Substitutions in a nanobody directed at a Corynebacterium isochorismatase

A tyrosine, the second of an adjacent pair, was the most distinctive residue of the helical site addressed on this Corynebacterium isochorismatase. The binder was a 120-residue nanobody (VHH), numbered sequentially along its chain rather than by an antibody scheme. Every structure and binding outcome described here was computed, and none was measured.

Target sequence: MIEQARIIGDIATITDTNPESLSADTVLADHGLDSLRLMTLVEDWRAAGVEIDYYEMFSLRTLGEWLEHLNVEQG

Starting nanobody: QVQLQESGGGLVQPGGSLRLSCTASESSAEILMMGWYRQISGKERELVARIIIVFDKTDYSDSVKGRFTITRDNTKNTVYLQMNSLKRGDTAVYYCNALVDEGGAAFPIWGQGTQVTVSS

Computed backbone of the complex, before any changes:
Amino acid sequence: MIEQARIIGDIATITDTNPESLSADTVLADHGLDSLRLMTLVEDWRAAGVEIDYYEMFSLRTLGEWLEHLNVEQG
Amino acid sequence: QVQLQESGGGLVQPGGSLRLSCTASESSAEILMMGWYRQISGKERELVARIIIVFDKTDYSDSVKGRFTITRDNTKNTVYLQMNSLKRGDTAVYYCNALVDEGGAAFPIWGQGTQVTVSS
Repeated sequence: MIEQARIIGDIATITDTNPESLSADTVLADHGLDSLRLMTLVEDWRAAGVEIDYYEMFSLRTLGEWLEHLNVEQG
Repeated sequence: QVQLQESGGGLVQPGGSLRLSCTASESSAEILMMGWYRQISGKERELVARIIIVFDKTDYSDSVKGRFTITRDNTKNTVYLQMNSLKRGDTAVYYCNALVDEGGAAFPIWGQGTQVTVSS
């Protein structure tokens, strides 16, 4: 299971930004989340036991979409 | 532009072996992952095996663990899928796949697919 606060915090950390600057409408690629950073986050979360598919995450654009997808996968 | 060239499919008896290969063309794009998906007739495409090149890590679906092995030849941008102990349920079209990064944007590319048929 992965909480929203961890998702937002990890994104802010890897993009070197303030978590308060992130909103559901934030387009993550425009906010500094390049391909390698995205893969790094997914791999870190997979290592923590989150079941994620890399290609599903690459198909999502916004933080809101990420939060919805990861909450649905967890249940 | 990266292009994928697949080979190695065919007809094999249950318990037999096949080896698939897939070569990515040279380009300025960076290849982040390479591997195979398969589509069993009437079903959605599913992961078989992949190498996450940037982390030097492999993924296998549970249905193929212990029977299939994916390896990479760095000198030719080629991955191989050794398929042993084949079963009728492995019959599918196998698609080589790569995730490529070009200019900061990552996207999947797919081969044409190669038929693997396990039948007596």

In the starting model, this tyrosine, target Y55, lay against binder M33, Y37, N97, L99 and P108. The binder's CDR2 loop covered target M39, E43, R46 and Y54, while CDR3 reached S35 and F58. All substitutions were in the binder, and each mutant was compared with the parent sequence, meaning the best design up to that point.

1. I52L in CDR2 was predicted to leave binding about as it was. I52 had rested on target Y54, and leucine kept that contact and also reached E43, while binder M33 lost touch with target M39. The gain and loss may have offset each other. The substitution was not carried forward.

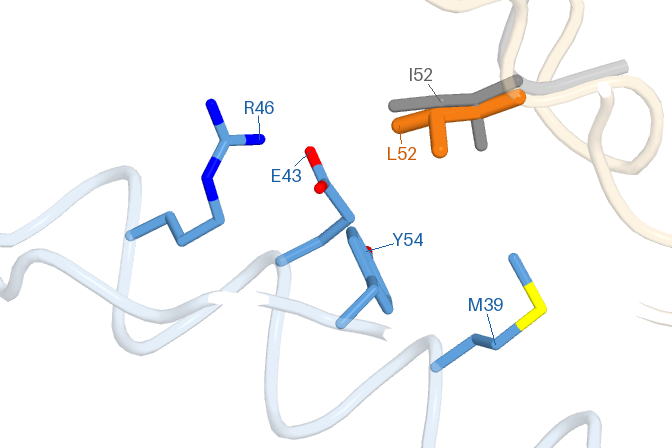
I52L beside target M39, E43, R46 and Y54, with the old side chain gray, the new one orange and target residues blue. Each close-up shows one of several predicted models, with close polar atoms joined by dashes; some don't hold up in repeat predictions, and the text doesn't count them.

2. A105Y in CDR3 was of little consequence for modelled binding. Alanine only grazed target S35, and the much larger tyrosine did no more, so the ring apparently found no surface to cover. The parent sequence was retained.

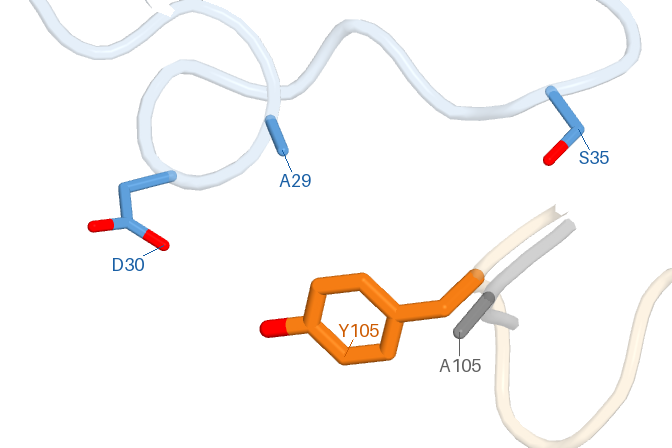
A105Y with target A29, D30 and S35.

3. The F55L/A106S mutant was predicted to associate less readily than the parent sequence and was set aside. Binder F55 in CDR2 had lain on target M39 and E43, and A106 in CDR3 on F58. The mutant could not be placed with confidence. A smaller hydrophobic surface or a hydroxyl facing an aromatic ring could each have been costly, but the two were not separated.

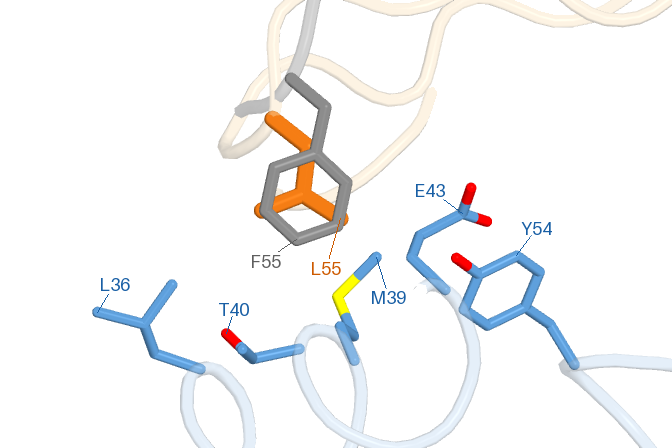
F55L with target L36, M39, T40, E43 and Y54.

4. Predicted affinity after I52T and D59K, both in CDR2, was greatly reduced, and the pair was discarded. I52 had contacted target Y54, and D59 had formed a salt bridge with R46. No reliable pose emerged. Threonine offers less nonpolar surface and lysine would be expected to repel R46, although neither substitution was tested alone.

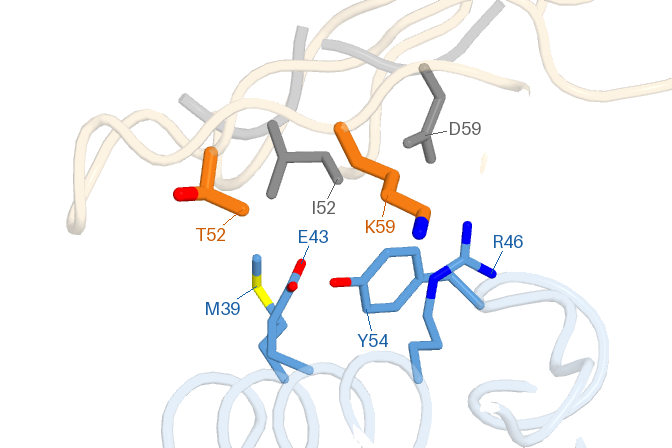
I52T and D59K with target M39, E43, R46 and Y54.

5. I52Y weakened predicted binding and was not kept. The isoleucine contact with target Y54 gave way to an uncertain pose. Since leucine had been tolerated, the longer, hydroxyl-bearing ring was probably too bulky or too polar for this space.

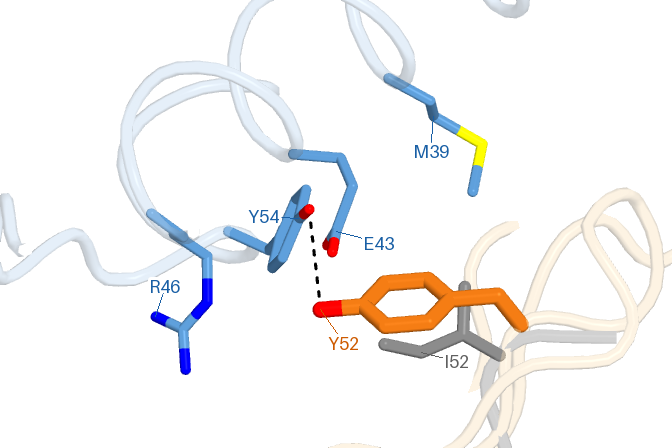
I52Y with target M39, E43, R46 and Y54.

6. D101W in CDR3 was a loss for computed binding and was rejected. The aspartate had hydrogen-bonded to target S35, whereas the mutant had no dependable placement. Tryptophan cannot accept a hydrogen bond as a carboxylate does, which may explain the decline.

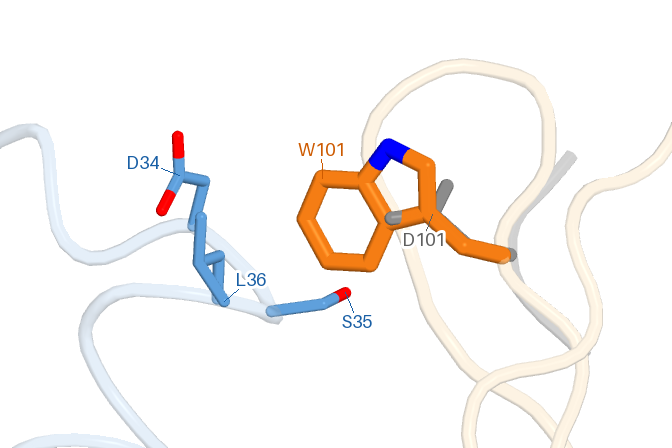
D101W, laid onto the earlier design's pose, with target D34, S35 and L36.

7. The A98F mutant was predicted to associate about as readily as the parent sequence, which stayed in place. Both alanine and phenylalanine at this CDR3 position made only marginal contact with target Y55, suggesting that the side chain pointed away from the interface.

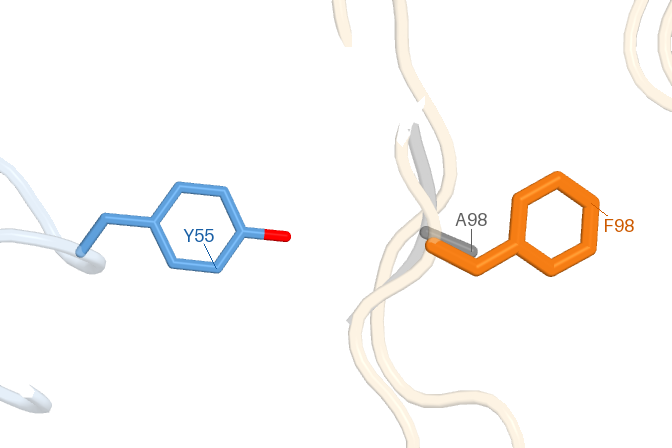
A98F with target Y55.

8. Modelled affinity after R50H in CDR2 was essentially unchanged. Arginine had packed on target Y54 and formed a salt bridge with D53, but had also sat near the like-charged R46. Histidine gave up all three interactions and contacted Y55, while hydrogen bonds appeared from binder Y37 to target D53 and from the binder A98 backbone to Y55. The exchange seemed roughly even, and R50 was kept.

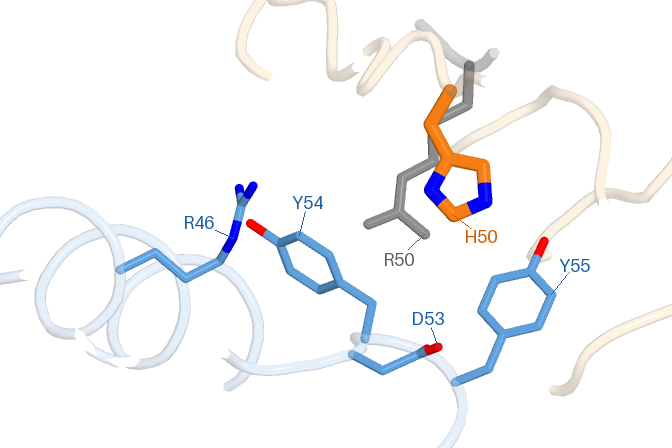
R50H with target R46, D53, Y54 and Y55.

9. V54P in CDR2 strengthened predicted binding. Valine had touched target M39 alone, whereas proline lay against both L36 and M39. Its compact nonpolar ring suited these hydrophobic side chains and may also have stiffened the loop. This mutant became the parent sequence.

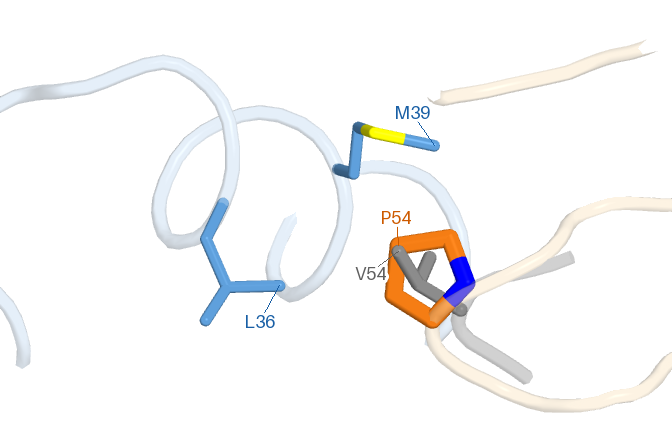
V54P with target L36 and M39.

10. L99Q with P108L, both in CDR3, made little difference to computed binding. L99 had packed on target Y55 and F58, and glutamine held only F58, while L108 met Y55 as proline had. Binder L32 and M33 gained contact with F58, and D101 packed against target S35. Contacts appeared to be redistributed without net benefit, and neither substitution was adopted.

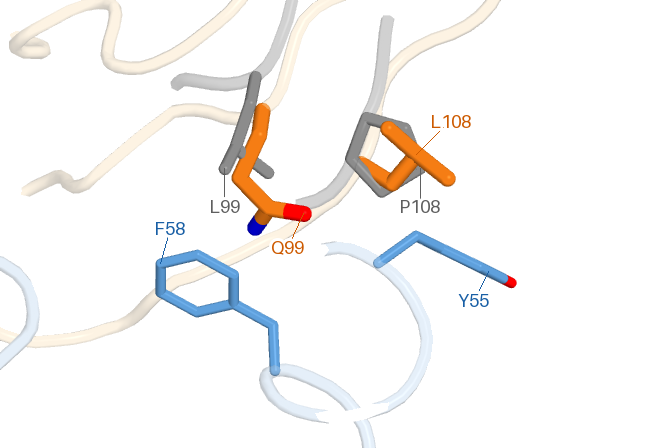
L99Q and P108L with target Y55 and F58.

11. The A106R mutant was predicted to associate less readily than the parent sequence and was dropped. Arginine preserved the alanine's contact with target F58 and added a hydrogen bond to S35, so the contacts did not explain the result. Confining a long, charged side chain beside an aromatic ring may have cost more than the bond returned.

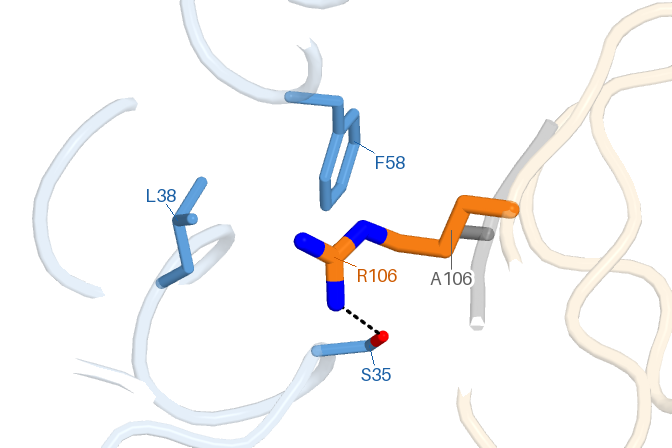
A106R with target S35, L38 and F58.

12. Predicted affinity after L99P was reduced, and the parent sequence stood. Leucine had bridged target Y55 and F58, but the proline mutant had no well-defined pose. Proline restricts the main chain and lacks an amide hydrogen, so it may have disturbed the CDR3 backbone beside Y55.

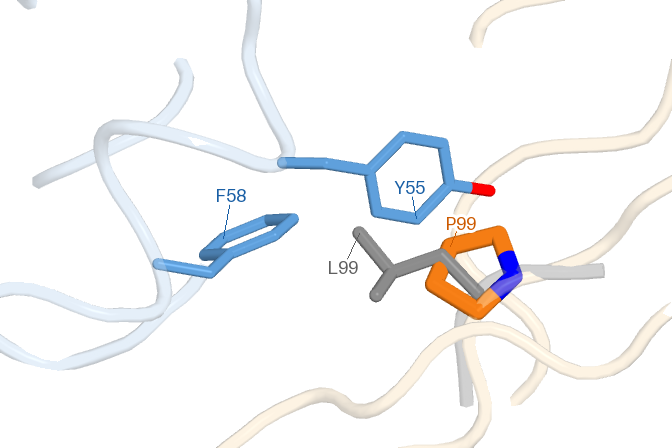
L99P with target Y55 and F58.

13. I52Q greatly weakened modelled binding and was not retained. An amide replaced the hydrocarbon that had rested on target Y54, and the complex could not be modelled with confidence. Together with the earlier mutants, this suggested that position 52 needed a medium-sized aliphatic side chain.

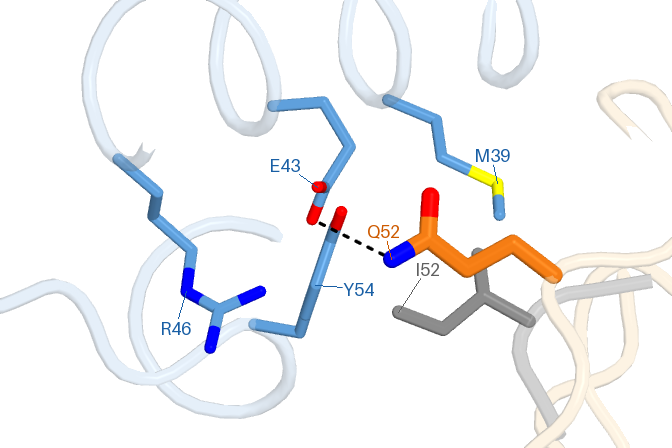
I52Q with target M39, E43, R46 and Y54.

14. D101A was a setback for predicted binding and was discarded. Alanine removed the group that had hydrogen-bonded to target S35, and the pose became uncertain. Because small and large replacements had both fared worse, loss of the carboxylate was a likelier cause than size.

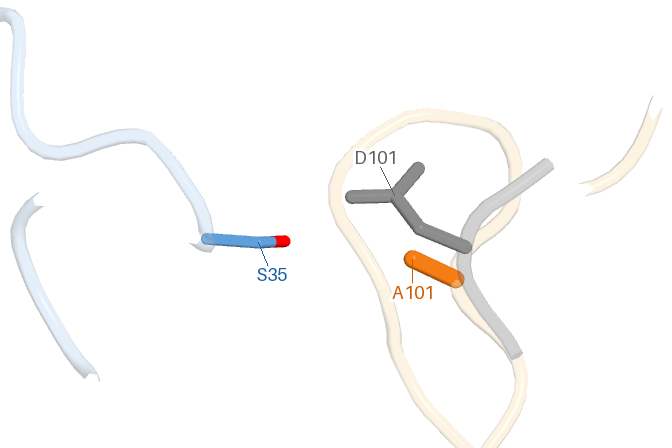
D101A with target S35.

15. The L99A mutant was predicted to associate more readily than the parent sequence and replaced it. Leucine had contacted target Y55 and F58. Alanine gave up F58 but still packed on Y55 and restored a backbone hydrogen bond to it, present in the starting model but absent from the V54P parent. A small side chain may have let the main chain settle against the tyrosine in a way that proline could not.

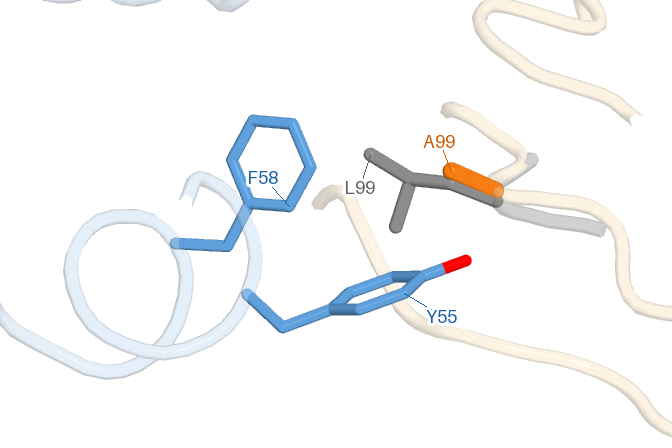
L99A with target Y55 and F58.

16. Computed affinity after F107D in CDR3 was about the same. Phenylalanine had only brushed target Y55, and aspartate made no persistent contact, consistent with a position at the margin of the interface. The substitution was not taken up.

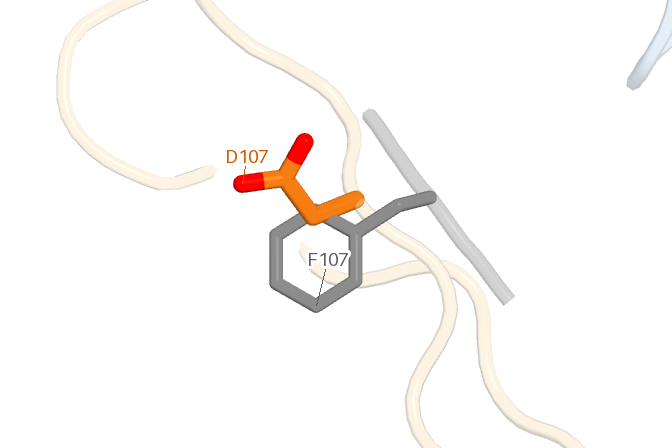
F107D, with no target residue close enough to be drawn.

17. E30S in CDR1, together with I52L, greatly strengthened predicted binding, and both were carried forward. Neither residue at position 30 touched the target consistently. L52 spanned target M39, E43 and Y54, where isoleucine had met only Y54. Binder L32 also gained target S35, while binder K57 came near the like-charged R46. I52L alone had been neutral in mutant 1, so the gain could have reflected E30S, the presence of P54 and A99, or a combination.

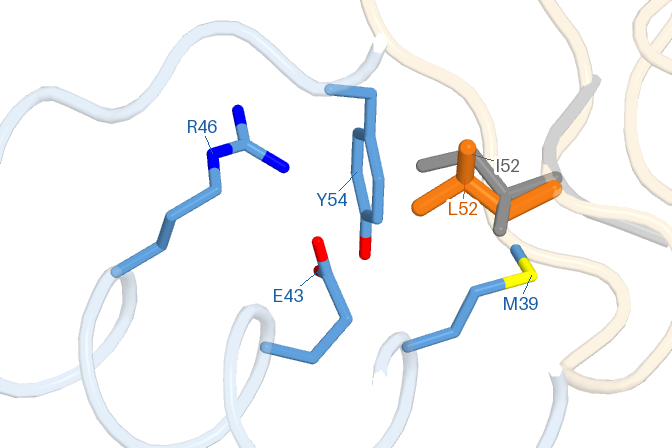
I52L with target M39, E43, R46 and Y54.

The best design overall carried E30S, I52L, V54P and L99A. It was predicted to bind far better than the starting nanobody, and its interface was modelled with confidence.

Final nanobody: QVQLQESGGGLVQPGGSLRLSCTASESSASILMMGWYRQISGKERELVARILIPFDKTDYSDSVKGRFTITRDNTKNTVYLQMNSLKRGDTAVYYCNAAVDEGGAAFPIWGQGTQVTVSS

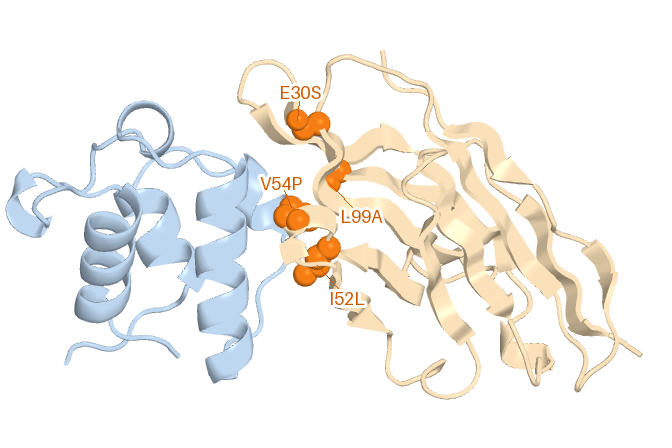
The final complex, with the target pale blue, the binder pale orange and side chains that differ from the start as orange spheres.

The predictions favored nonpolar cover for target L36, M39 and Y54, supplied by binder L32, M33, L52, P54 and F55. Position 52 suited a medium-sized aliphatic residue, and position 54 a compact proline. Target Y55 was best served by packing from binder M33, N97, A99 and P108, with hydrogen bonds from N97 and the backbone of a small residue at 99. Alanine at 106 sufficed against target F58.

Around this core, the models favored binder D101 as a hydrogen-bond partner for target S35. They also retained salt bridges from binder K57 to target E43 and from D59 to R46, although neither was tested in isolation. They disfavored glutamine or tyrosine at 52, proline at 99, arginine at 106 and removal of the carboxylate at 101, as well as the pairs F55L/A106S and I52T/D59K. Added bulk at 98 or 105, and a charge at 107, brought no predicted benefit.